# Tuning a minibinder against a phosphohistidine phosphatase

The target is the 14 kDa phosphohistidine phosphatase from Bdelloidea.

Target sequence: MSPTATEHCRKRRNSLELLQYAKRFQEKYILHQFWIDLTMSRKIREISEVPDVDIGEAGCFKYILIEVRDCEKNYGKSKFVVRGDAACAYHADVLDIMESQIDSTKLVLDCKGGGRIRVDPKIRTISVYGYSMGFGRADHEKTVEILKKKYPEWTIEITDEEY

Starting binder: MTDEEKADHVAEIFARLFRERRRIPQAELERQGREEAARFLGRSEEEVEPYIEAFRRYLAIPDLTSSEFGDLMKQKALELLARR

All structures and binding changes here are computed predictions, not experimental observations.

## 1. D71S

Binder D71, in helix 4, hydrogen-bonds to target Y90 through both backbone and side chain. Is binding tighter, looser or the same with D71S?

Prediction: Looser. The mutant cannot be placed reliably on the target. Serine may be too short to keep the side-chain bond. The starting design remains the incumbent, the best so far.

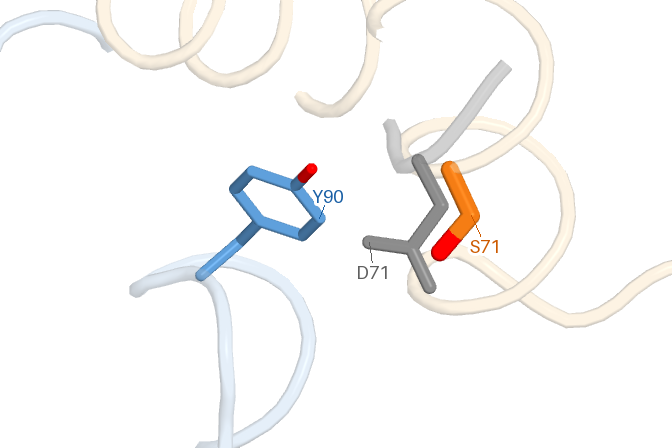
D71S beside target Y90, with the old side chain gray, the new one orange and the target blue. In every panel, a dashed line is a polar contact in that particular model; a bond that most other predictions lack is treated as absent in the text.

## 2. E12L/A15L/R19K

In binder helix 1, E12 forms a salt bridge with target K62 and hydrogen-bonds to H91. Binder A15 rests on target Y90, and binder R19 pairs with target D96 and E99. Is E12L/A15L/R19K a downgrade?

Prediction: Yes, a downgrade. No dependable binding position emerges. Disrupted polar contacts are a plausible cause, but no substitution can be blamed individually.

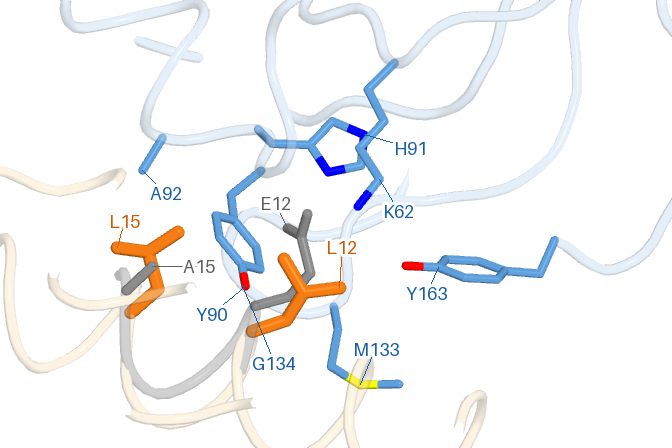
E12L and A15L overlaid on the incumbent's pose, near target K62, Y90, H91 and A92.

## 3. K74Y

Binder K74, in helix 4, only grazes target Y90. How does K74Y fare against the incumbent?

Prediction: It fares worse. Its placement is uncertain, and lysine's faint contact does not explain the loss.

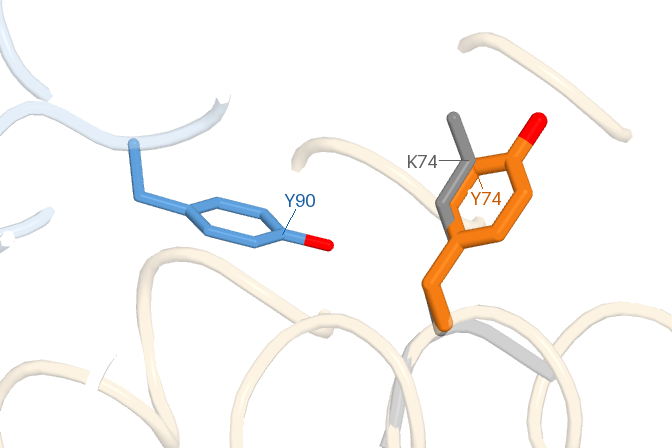
K74Y overlaid on the incumbent's pose, beside target Y90.

## 4. A11I

Binder A11, in helix 1, sits against target Y90. What is the verdict on A11I: tighter, looser or unchanged?

Prediction: Looser. The new contacts are unresolved, but branched isoleucine may be too bulky where a methyl group fits.

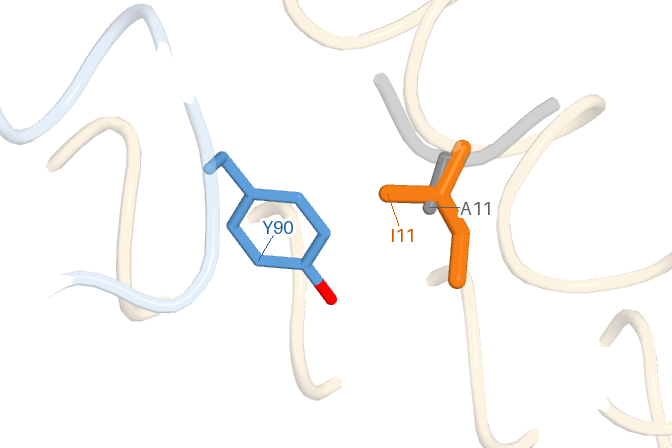
A11I overlaid on the incumbent's pose, beside target Y90.

## 5. E12M

Binder E12 lies against target Y90 and H91, hydrogen-bonding to the histidine and pairing with target K62. Should E12M count as a step down?

Prediction: Yes, a step down. The mutant has no convincing pose. Methionine offers similar length without a carboxylate, so it probably forfeits those polar bonds.

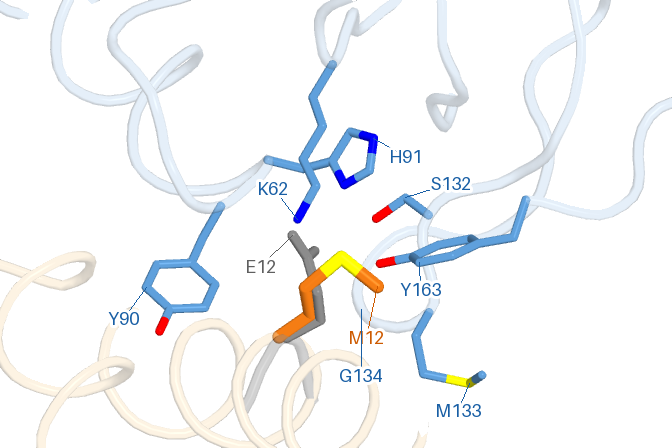
E12M overlaid on the incumbent's pose, near target K62, Y90 and H91.

## 6. D8E

Binder D8, in helix 1, brushes target K62, Y90 and Y163. How does D8E compare with the incumbent?

Prediction: It fares about equally. Keeping the charge may be enough, although the mutant's pose is too uncertain to tell. The substitution is not carried forward.

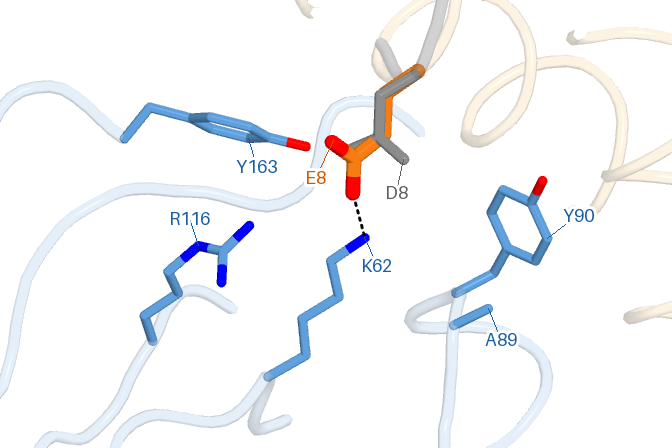
D8E near target K62, Y90, R116 and Y163.

## 7. H9M

Binder H9, in helix 1, leans on target M133 and Y163. Does H9M tighten binding, loosen it or leave it alone?

Prediction: Much tighter. Binder M9 keeps those partners and also reaches target Y131. A flexible, nonpolar chain likely molds well to this patch of methionine and aromatic rings. H9M becomes the incumbent.

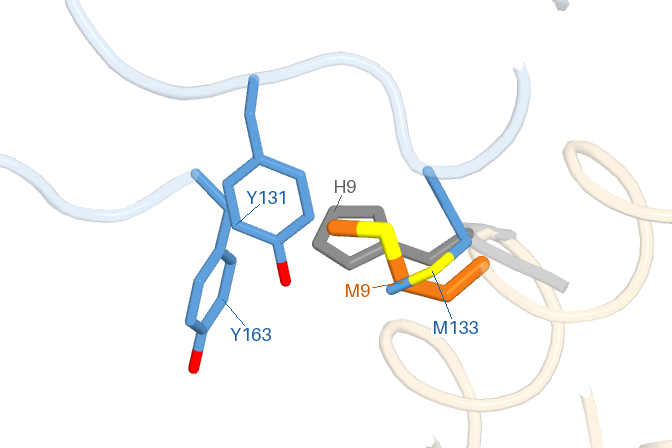
H9M with target Y131, M133 and Y163, the earlier binder overlaid on the new pose.

## 8. A15F/R19G/S67E

Binder A15 now skims target A92. Binder R19 lies across target A92 and L95 and pairs with D96 and E99, while the backbone of binder S67, in helix 4, bonds to target D93. Is A15F/R19G/S67E a downgrade?

Prediction: Yes, a large one. No trustworthy pose results. Glycine cannot form arginine's salt bridges and may weaken the helix, phenylalanine may crowd the interface, and glutamate may repel the target's acids. These effects cannot be separated.

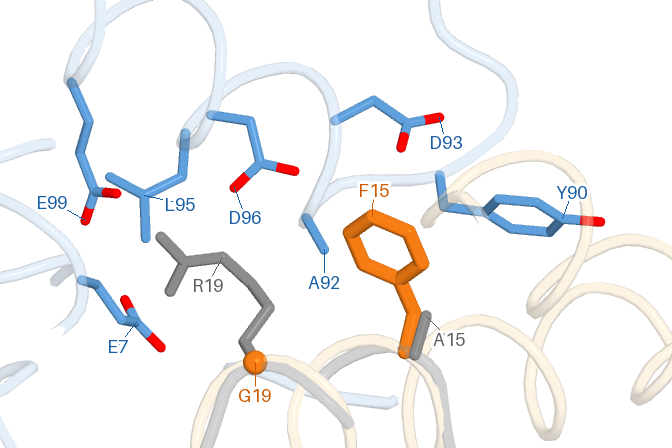
R19G and A15F overlaid on the incumbent's pose, near target Y90, A92, L95, D96 and E99.

## 9. S66T

Binder S66, in helix 4, hydrogen-bonds to D96 on a target helix. How does S66T fare?

Prediction: It fares better. Threonine retains the bond and adds contact with target A92, probably through its extra methyl group. The incumbent is now H9M/S66T.

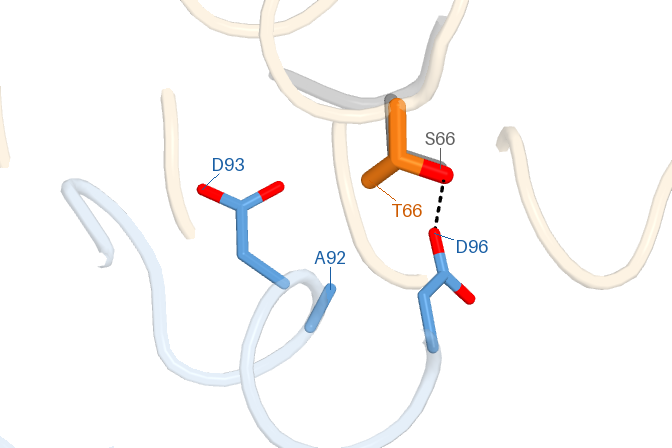
S66T beside target A92, D93 and D96.

## 10. M9N/F40L/R83A

Binder M9 contacts target Y131, M133 and Y163. Binder F40, in helix 2, also meets target M133, while binder R83, in helix 4, has no lasting target partner. Is M9N/F40L/R83A tighter, looser or the same?

Prediction: Looser. Binder N9 and L40 touch target M133, as binder E12 now does, but position 9 loses the tyrosines. A salt bridge that the incumbent makes between binder D8 and target K62 also disappears. Thinner packing may be responsible, though no substitution is tested alone.

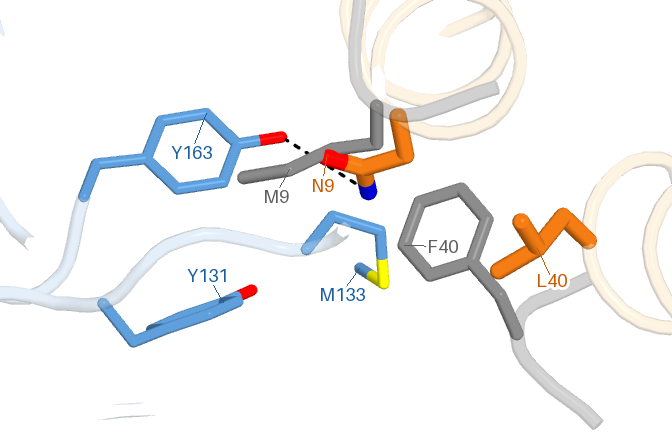
M9N and F40L with target Y131, M133 and Y163.

## 11. I13V

Binder I13, in helix 1, presses against target M133. Is I13V a step down from the incumbent?

Prediction: Yes, a large step down. Valine hardly reaches target M133. Binder E5 also loses contact with target Y163, and binder M9 with target Y131. Isoleucine's extra carbon seems to help seat this whole stretch of helix.

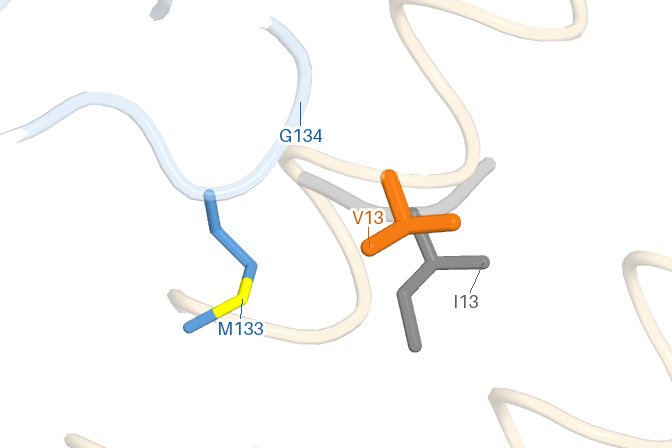
I13V with target M133 and G134, the earlier binder overlaid on the new pose.

## 12. E53K/G70Q/K74F

Binder E53, in helix 3, makes no persistent target contact. The backbone of binder G70, in helix 4, bonds to target Y90, which binder K74 grazes. How does E53K/G70Q/K74F fare?

Prediction: It fares far worse. The binder shifts, with its Q70 against target Y90 and its F74 against target R12. Binder D8 and E12 gain contacts, but A11 and E12 leave target Y90, and the salt bridge from E12 to target K62 breaks. A side chain at position 70 may force the move, though the other substitutions could contribute.

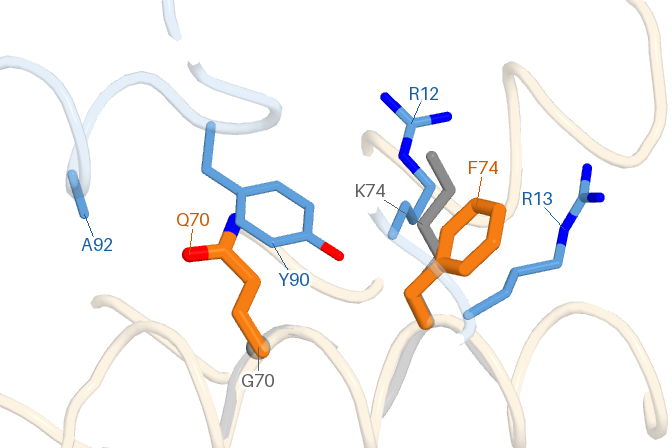
G70Q and K74F with target R12, R13, Y90 and A92, the earlier binder overlaid on the new pose.

## 13. A15L

Binder A15 lightly touches target Y90 and A92. What is the verdict on A15L: tighter, looser or unchanged?

Prediction: Looser. Leucine settles against target Y90, but binder R16 loses its packing with target F135. Added bulk may gain a local contact by displacing a neighbor.

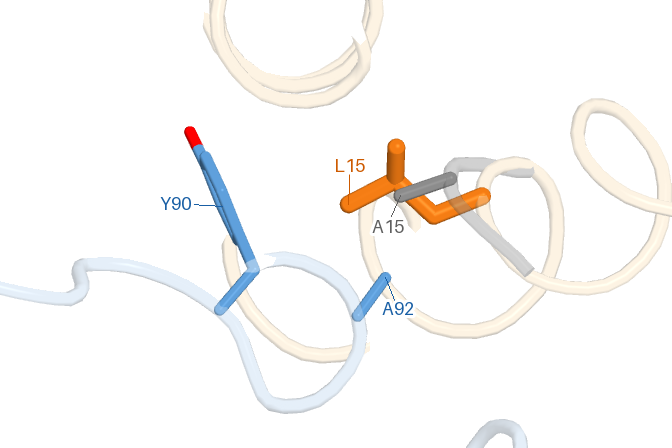
A15L beside target Y90 and A92.

## 14. D71M

Binder D71 still holds target Y90 through backbone and side-chain hydrogen bonds. Should D71M be considered a downgrade?

Prediction: Yes, a severe one. Methionine scarcely meets target Y90, and binder D8 loses its salt bridge to target K62. Together with D71S, this suggests that the position needs both aspartate's reach and its hydrogen bonding.

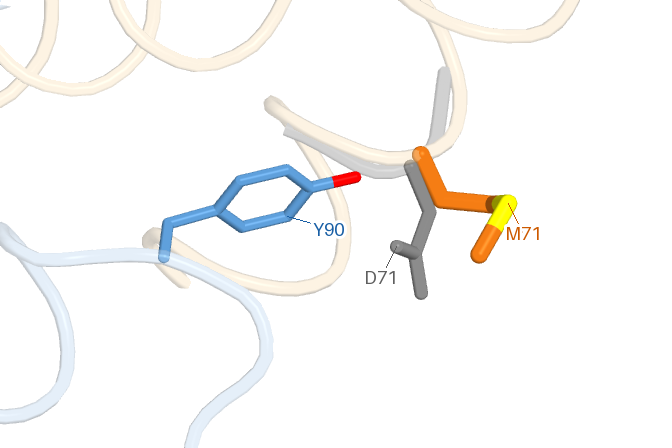
D71M beside target Y90.

## 15. M9N/E12D/I24V

Binder M9 nestles among target Y131, M133 and Y163, and binder E12 engages target K62, Y90 and H91. Binder I24, in a loop, has no stable target contact. How does M9N/E12D/I24V fare?

Prediction: It fares better. Binder D12 gives up target K62 and Y90, keeps H91, and gains hydrogen bonds to target S132 and the backbone of M133 and G134. Binder N9 bonds to target Y131 and touches M133, while binder V24 stays unengaged.

The shorter acid plausibly fits against the target loop's backbone amides. That fit may also position N9, which appeared in a losing combination in mutant 10, but no substitution earns sole credit. All three are carried forward.

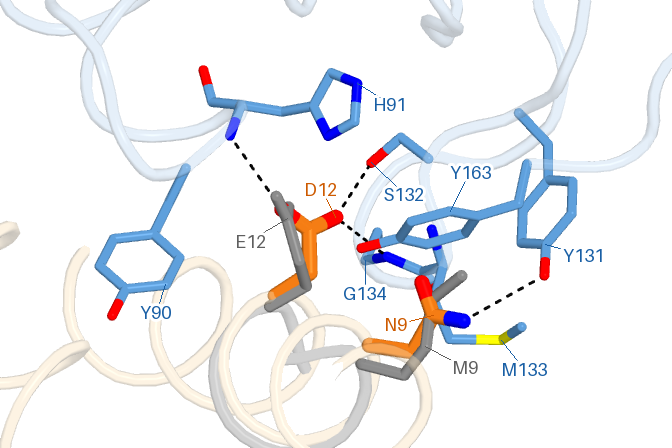
E12D and M9N with target H91, Y131, S132, M133 and G134.

## 16. D12R

Binder D12 hydrogen-bonds to target H91, S132, M133 and G134. Is D12R tighter, looser or the same?

Prediction: Much looser. The mutant finds no reliable position. Long, positive arginine probably cannot occupy a site suited to a compact hydrogen-bond acceptor. The incumbent stands.

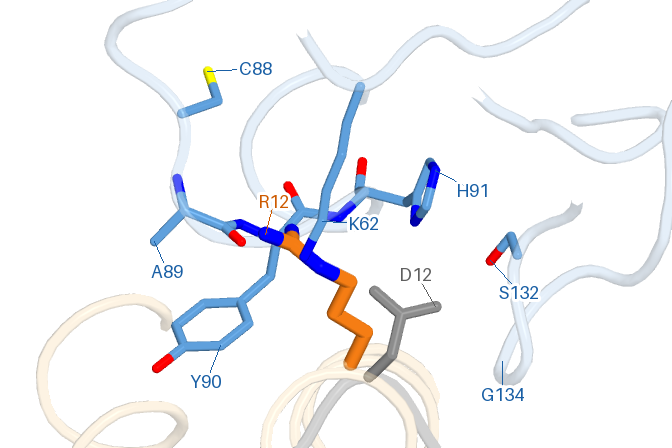
D12R overlaid on the incumbent's pose, near target K62, Y90, H91, S132 and G134.

## What this target wants

The best design overall is H9N/E12D/I24V/S66T. It is predicted to bind far better than the start, with a confidently modelled interface.

Final binder: MTDEEKADNVADIFARLFRERRRVPQAELERQGREEAARFLGRSEEEVEPYIEAFRRYLAIPDLTTSEFGDLMKQKALELLARR

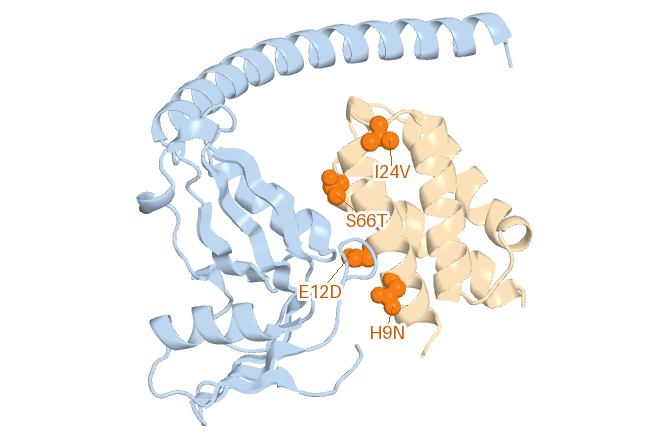
The final complex, with the target pale blue, the binder pale orange and side chains that differ from the start as orange spheres.

The predictions favor a binder whose helices 1 and 4 engage three neighboring regions.

At target H91 and the loop from Y131 to F135, they favor an acid at binder position 12, with aspartate alongside N9 the best combination tried. Methionine serves well at position 9 when 12 is glutamate. Binder I13 and F40 supply nonpolar packing against target M133, and binder R16 holds target G134 and F135. Nearby, binder D8 pairs with target K62 and R116 and joins binder E5 against target Y163.

Around target Y90, they favor small residues at binder positions 11 and 15, probably glycine at 70, and a hydrogen-bonding aspartate at 71.

Along the target's acidic helix, the favored design pairs binder R19 with target D96 and E99, although R19 is never varied alone. Binder T66 offers a hydroxyl to target D96 and packing to A92, while the backbone of binder S67 bonds to target D93.

The predictions argue against a nonpolar or positive residue at binder position 12, shortening I13, replacing D71, and adding bulk at 11 or 15 or an aromatic ring at 74.